A tyrosine stands midway along an exposed strand of the target, a DUF6504 domain-containing protein from Actinomycetota. Around it lies a surface made mostly of strands, where leucines and valines mingle with charged side chains. The binder is a nanobody of 121 residues. Every structure and outcome here is computed from models of the complex, not measured.

The target sequence: MVTLIEEPVDVSAVFRGGRLRPTAFLWRGRRYDIRRVLGTYRLLKGRYLELHYSVMSDNPEVYELRFSTEGMSWSLVRVHSEG

The starting nanobody: EVQLVESGGGLVQAGGSLRLSCAASGRTFSRYNMGWFRQAPGKERTFVARILAVRSITYYADSVKGRFTISRDNAKNTVYLQMNSLKPEDTAIYYCAAFDPENLDDEPKYWGQGTQVTVSS

Predicted starting complex, target first:
Amino acid sequence: MVTLIEEPVDVSAVFRGGRLRPTAFLWRGRRYDIRRVLGTYRLLKGRYLELHYSVMSDNPEVYELRFSTEGMSWSLVRVHSEG
Amino acid sequence: EVQLVESGGGLVQAGGSLRLSCAASGRTFSRYNMGWFRQAPGKERTFVARILAVRSITYYADSVKGRFTISRDNAKNTVYLQMNSLKPEDTAIYYCAAFDPENLDDEPKYWGQGTQVTVSS
């Protein structure tokens, strides 16, 4: 099941080996520590780059985070549920 | 170490459908994220679709969303691209690609040889 969210979120991130890596996000008053990054991809939206991260926290959900270079901002794009 | 072989390309009328297959050799197919890219004549190779190893989560380029469906069958070591409502703009060589799950680069580690898709008006 895929749920479209499209909400801004606060993200903790580090640079590791020259790459931006999210480590946690705050969404609707809850903290989600990122335990695993399942995949990354980049999209060009007009002239701006978007960095996408599919991540898991402490539950079976997969969260897609997006960093937009247009606004230098993070969003939660969608959530993928097992059921 | 992983070989990818595409098939299923051909000539089709606009509005038609094709299903591409990508057979992977190697015992570790199930752990790779997989994707499809395409290259039109005189153009750069561009992203079409990607499917993750975990939970088979899919991503699509805006130009194909709603028309193309990527899927995988780990038992057959095969990735598919179902292409519906084809347009002449979809004419390209389509490439299967595999991404190393332990590398966060978005660059594929392995490429297939490509299969030609031609959509006539």

Numbering runs sequentially along each chain, not by an antibody scheme. The nanobody's CDR2 lies over the target's L38, V62 and H80, while CDR3 meets the strand carrying that tyrosine, Y41. Each variant is compared with the parent, the best design up to that point.

## Threonine at 57

What follows from changing I to T at position 57 in CDR2? Decline, and the predicted drop is large. The parent's I57 rests against the target's V62 and H80, but with threonine the complex cannot be modelled with confidence. A smaller, more polar side chain presumably covers that patch poorly. Isoleucine stays.

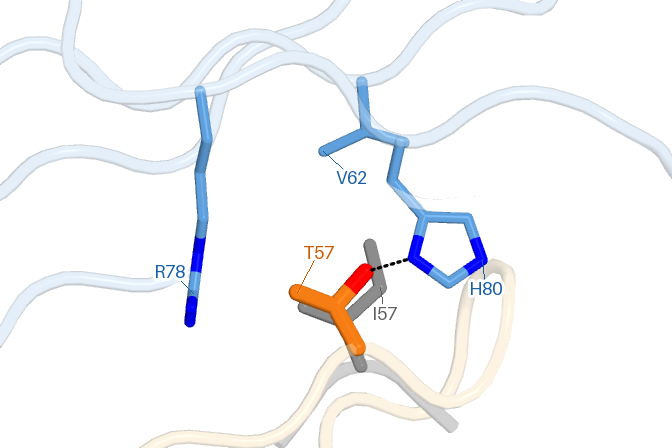
I to T at position 57 near the target's V62, R78 and H80, with the old side chain gray, the new one orange and target residues blue. Throughout, dashed lines are the polar contacts of just the one model drawn; the text goes by what most predictions agree on, which may be fewer bonds.

## Lysine at 55

Does R to K at position 55 in CDR2 undermine what the parent does well? No, predicted binding keeps pace. R55 hydrogen-bonds to the backbone of the target's P60 and H80 and leans on E82. Lysine trades those bonds for contact with V62 and a salt bridge to E82, so either positive side chain seems to serve. With nothing gained, arginine remains.

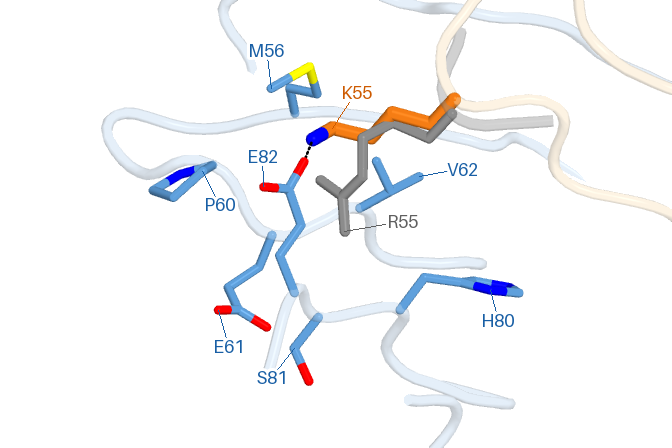
R to K at position 55, with the target's P60, V62, H80 and E82.

## Alanine at 57

What does I to A at position 57 do to binding? It is predicted to impair it. Again the model finds no reliable placement for the binder. A lone methyl group probably cannot span the target's V62 and H80 as isoleucine does, and the parent stands.

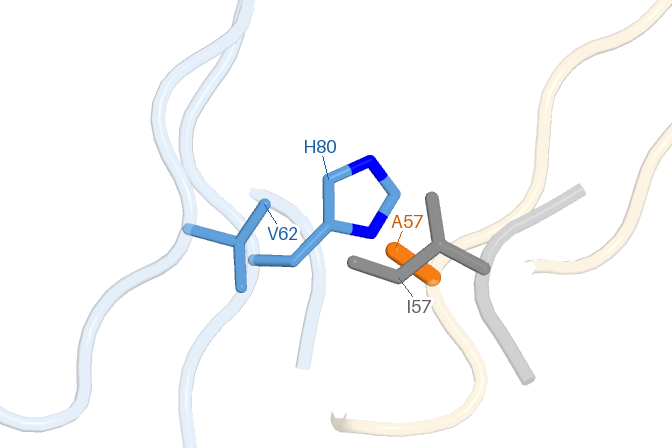
I to A at position 57, beside the target's V62 and H80.

## Aromatics at 54 and 105

What verdict describes V to F at position 54 in CDR2, together with D to Y at position 105 in CDR3? Improvement, by prediction. V54 reaches only the target's L38, whereas F54 extends to M56 and V62. D105 merely grazes the target's R19 and T40, whereas Y105 lies against R19, R21, V37, T40 and Y53.

Nearby, the binder's L104 loses the target's V37, and its D106 lets go of R42. Broader coverage by the rings plausibly outweighs these losses, though this variant cannot divide the credit. Both changes enter the parent.

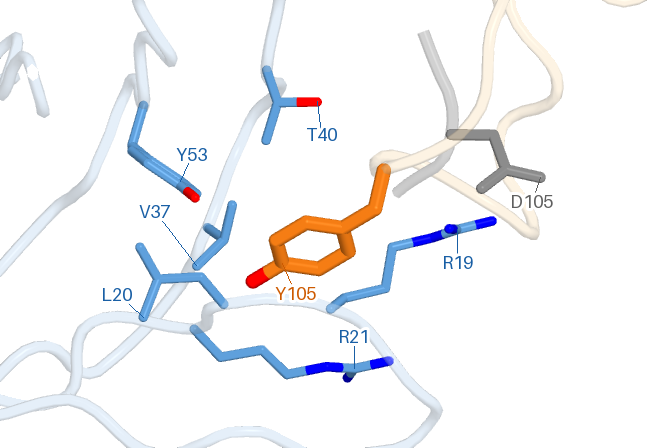
D to Y at position 105, among the target's R19, R21, V37, T40 and Y53.

## Arginine at 104

Does L to R at position 104 in CDR3 undercut the parent? Yes, modelled binding is weaker. Like leucine, arginine touches the target's L38 and hydrogen-bonds to T40 through the backbone, even adding a bond there. But it brings positive charge close to the target's R36, and the binder's Y105 loses R21. Repulsion is a likely cost, and leucine is kept.

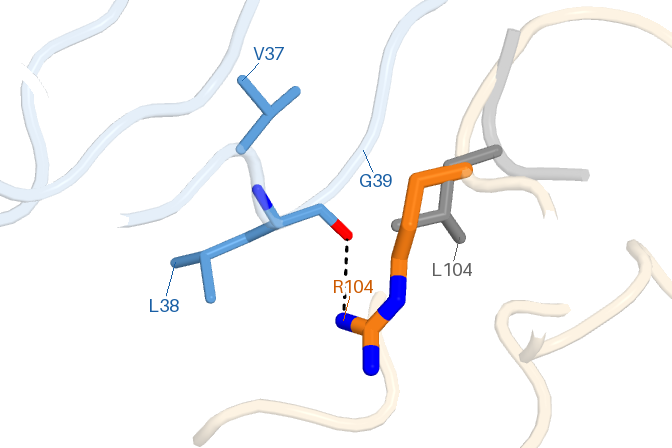
L to R at position 104, near the target's V37, L38 and G39.

## Tryptophan at 99

How does F to W at position 99 in CDR3 affect binding? It greatly enhances predicted binding. F99 has no lasting contact with the target. W99 sits against Y41 and hydrogen-bonds to the backbone of T40, probably because its larger ring reaches farther and carries an NH donor.

The binder's R50 gives up its own bond to that backbone and forms a salt bridge with the target's E64. The binder's Y59 shifts from the target's S54 and E64 toward H52 and R78. This variant becomes the parent.

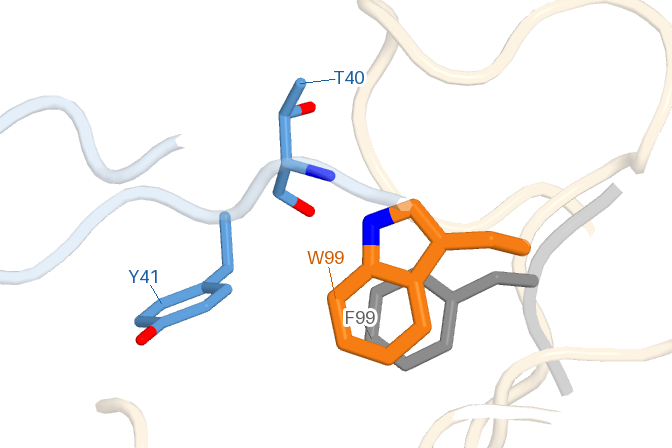
F to W at position 99, with the target's T40 and Y41.

## Alanine at 54

A verdict on F to A at position 54? Decline, with a steep fall in computed binding. In this parent, F54 covers the target's R36, L38, M56 and V62. Alanine retains only L38, and the binder's W99 also loses Y41. The ring appears to fill a largely hydrophobic patch and may steady other contacts, so it stays.

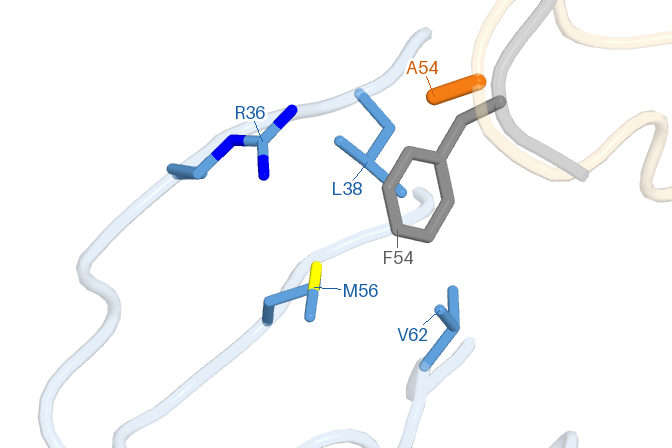
F to A at position 54, facing the target's R36, L38, M56 and V62.

## Leucine at 55

Is the parent's binding undermined by R to L at position 55? Yes, the prediction is poorer. R55 now combines its bonds to the target's P60 and H80 backbone with a salt bridge to E82. Leucine can supply neither and finds no stable contact. The binder's Y59 regains the target's E64, apparently too little compensation, and the change is dropped.

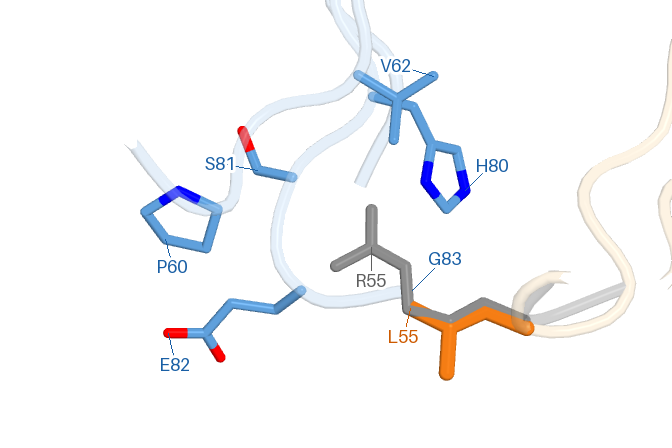
L replacing R at position 55, near the target's P60, H80 and E82.

## Leucine at 54

What happens to binding with F to L at position 54? It weakens in the model. Leucine keeps the target's L38 but misses R36, M56 and V62, although the binder's Y59 picks up E64. Hydrophobic character alone seems insufficient without the ring's reach. Phenylalanine remains.

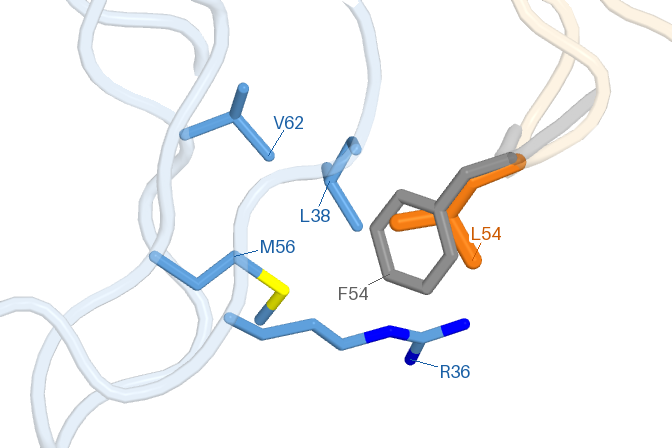
F to L at position 54, with the target's R36, L38, M56 and V62.

## Glycine at 55

Which word sums up R to G at position 55? Decline, as predicted binding drops. With no side chain, glycine leaves the target's P60, H80 and E82 without a partner at this position. Losing those polar links is the simplest explanation, and the parent is unchanged.

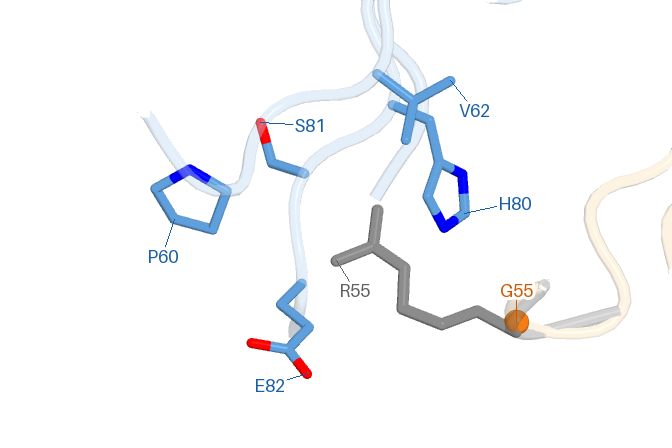
R to G at position 55, beside the target's P60, H80 and E82.

## Proline at 55

Does R to P at position 55 erode the parent's strengths? Yes, severely, according to the model. Arginine's hydrogen bonds and salt bridge give way to faint contact with the target's L38 and V62. The binder's neighboring F54 also loses L38, M56 and V62, suggesting that proline's rigid backbone distorts CDR2. The change is discarded.

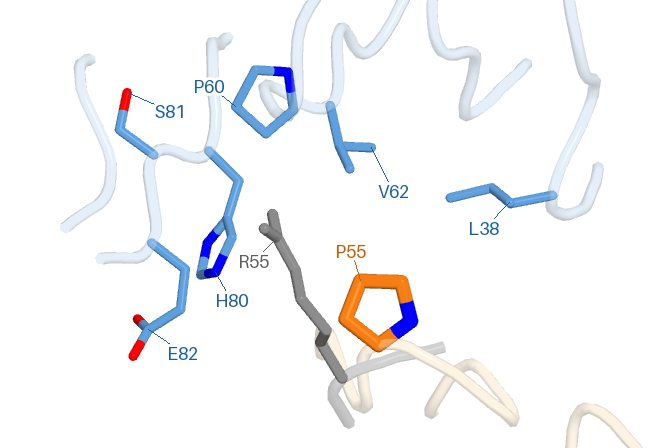
R to P at position 55, with the target's L38, P60, V62, H80 and E82.

## Alanine at 57 in the current parent

What does I to A at position 57 do now that F54, W99 and Y105 are present? It sharply impairs predicted binding. This time a complex is modelled, but alanine loses the target's V62 and only brushes H80. The added aromatics evidently cannot stand in for isoleucine, which is retained.

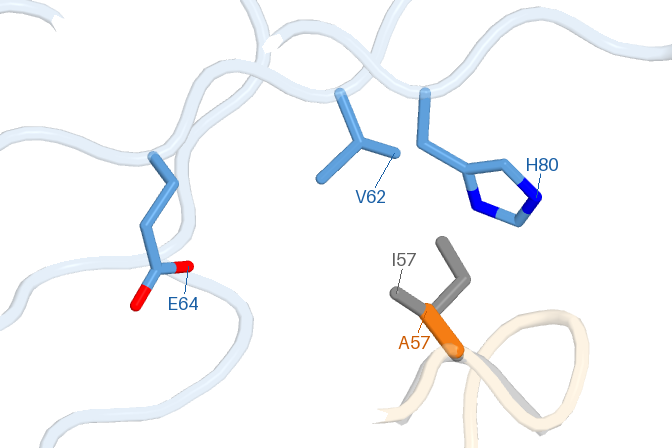
I to A at position 57, near the target's V62, E64 and H80.

## Isoleucine at 52

What comes of L to I at position 52 in CDR2? Decline, the model predicts. Both side chains touch the target's L38, so the contacts do not explain the difference. Leucine stays.

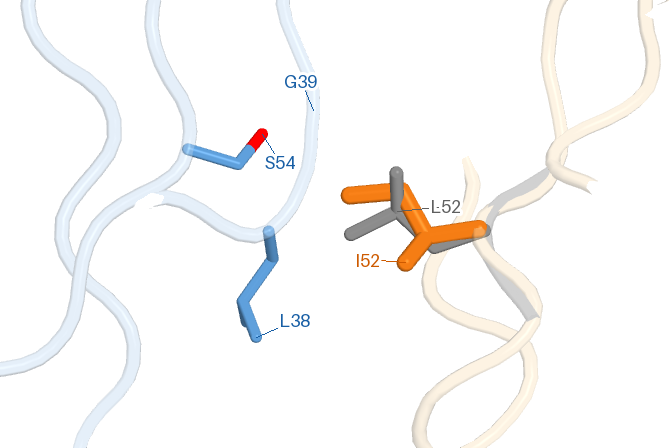
L to I at position 52, with the target's L38, G39 and S54.

## Aspartate at 105

Does Y to D at position 105 work against the parent? Yes, expected binding falls. Aspartate forms a salt bridge with the target's R19 and a backbone hydrogen bond to T40, but gives up tyrosine's contacts with R21, V37 and Y53. The binder's F47 and Y59 both lose the target's Y41, with Y59 moving from H52 toward S54, E64 and H80.

This reversal isolates Y105 as useful, and it stays. Broad ring contact seems worth more here than a complementary charge.

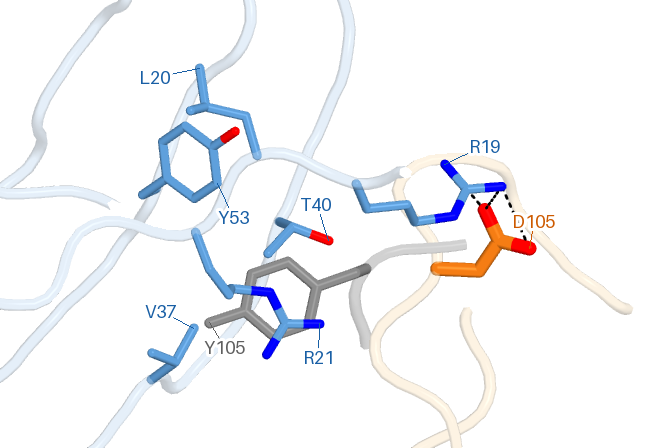
Y to D at position 105, among the target's R19, R21, V37, T40 and Y53.

## Phenylalanine at 55

What is the effect of R to F at position 55? Predicted binding is much weaker. The ring only skims the target's E82 and makes none of arginine's bonds to P60 or H80. Bulk apparently cannot replace charge and hydrogen-bond donors here, so arginine is kept.

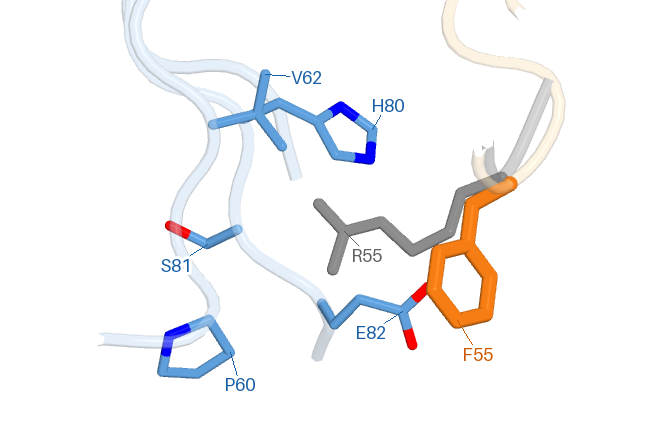
R to F at position 55, near the target's P60, H80 and E82.

## Methionine at 55, tyrosine at 58

What word fits R to M at position 55 combined with T to Y at position 58, both in CDR2? Decline, and a large one in the prediction. Methionine reaches the target's E82 but forms no salt bridge or hydrogen bonds. T58's backbone hydrogen bond to the target's R78 disappears, and Y58 touches V2 instead. Either loss could contribute, and neither change is kept.

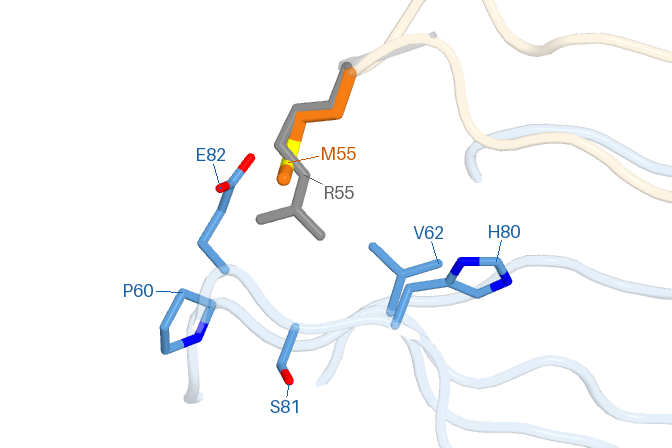
R to M at position 55, with the target's P60, H80 and E82.

## Glutamate at 33, methionine at 105

Do N to E at position 33 in CDR1 and Y to M at position 105 undermine the parent? Yes, predicted binding suffers heavily. No trustworthy complex emerges, so the new contacts are unknown. In the parent, N33 hydrogen-bonds to the target's L38 backbone, and Y105 spreads across R19, R21, V37, T40 and Y53. Glutamate lacks asparagine's amide donor and methionine lacks the ring, but their effects cannot be separated. Both are left behind.

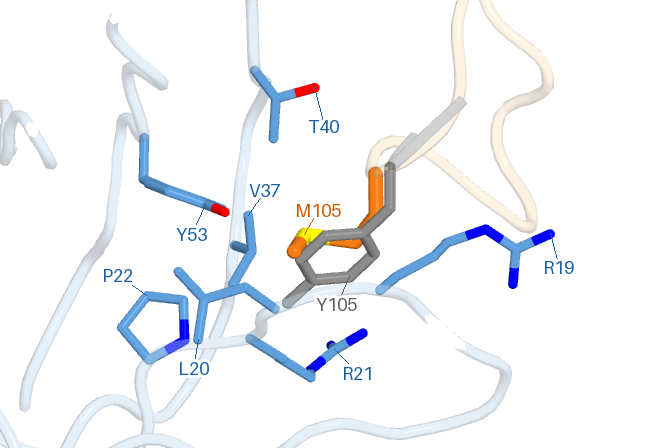
Y to M at position 105, among the target's R19, R21, V37 and Y53.

## Valine at 54

How does binding respond to F to V at position 54? It is computed to weaken. Restoring the starting residue leaves only the target's L38 in contact, as with alanine and leucine. F54 therefore helps in its own right, probably by reaching R36, M56 and V62, and it remains.

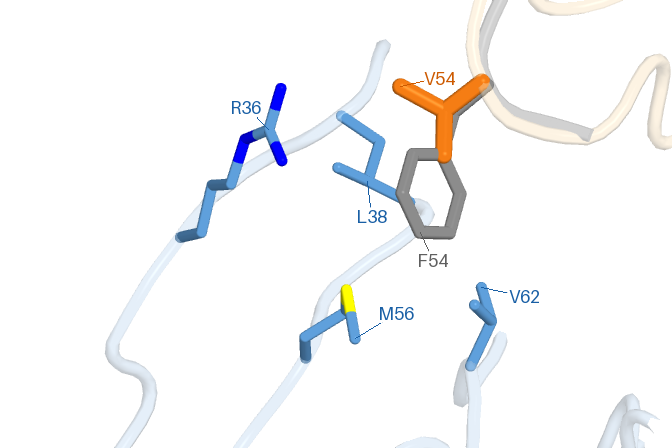
F to V at position 54, facing the target's R36, L38, M56 and V62.

## Alanine at 50

What is the consequence of R to A at position 50 in CDR2? Improvement, the model predicts. R50 touches the target's Y41, hydrogen-bonds to S54 and forms a salt bridge with E64, while alanine makes no persistent contact. Yet the binder's Y59 now lies against S54 and E64 and hydrogen-bonds to S54, leaving H52 and R78. The binder's L52 loses the target's L38.

Arginine may have been crowding a spot that tyrosine fills better. The change is carried forward.

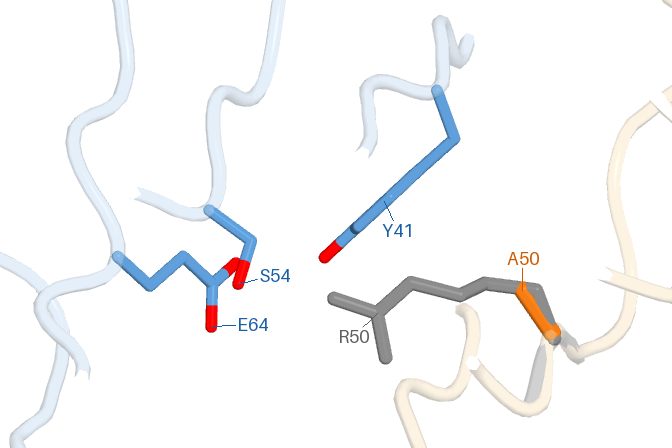
R to A at position 50, with the target's Y41, S54 and E64.

## What this target wants

The best design overall carries R to A at position 50, V to F at position 54, F to W at position 99 and D to Y at position 105. Its interface is modelled with confidence, and its predicted binding is far better than the starting design's.

The final nanobody: EVQLVESGGGLVQAGGSLRLSCAASGRTFSRYNMGWFRQAPGKERTFVAAILAFRSITYYADSVKGRFTISRDNAKNTVYLQMNSLKPEDTAIYYCAAWDPENLYDEPKYWGQGTQVTVSS

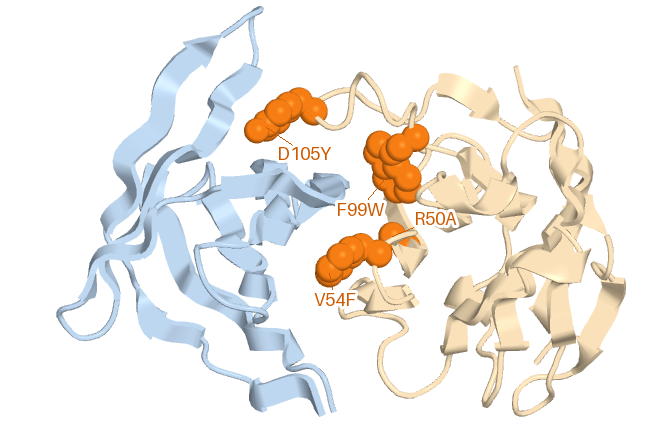
The whole final complex, with the target pale blue, the binder pale orange and side chains that differ from the start as orange spheres.

The predictions favor aromatic rings at three binder positions: F54 over the target's L38, M56 and V62; W99 against Y41 and bonded to the T40 backbone; and Y105 across R19, R21, V37 and Y53. They favor isoleucine at 57, covering the target's V62 and H80, and a long positive side chain at 55, facing E82. Arginine serves there, and lysine matches it in the starting design. Leucine is preferred at 52 and 104, and alanine at 50 seems to leave room for Y59.

The model also shows the binder's N33 bonded to the target's L38 backbone and its framework F47 against Y41 and L43. Binder residues D62, D106 and E107 form salt bridges with the target's K45, R19 and R42, respectively. No variant tests these alone.

The predictions disfavor smaller side chains at 54 or 57, uncharged ones at 55, especially proline and phenylalanine, and positive charge at 104 near the target's R36. They also caution against choosing a residue for its salt bridge alone: at both 50 and 105, the favored side chain goes without one.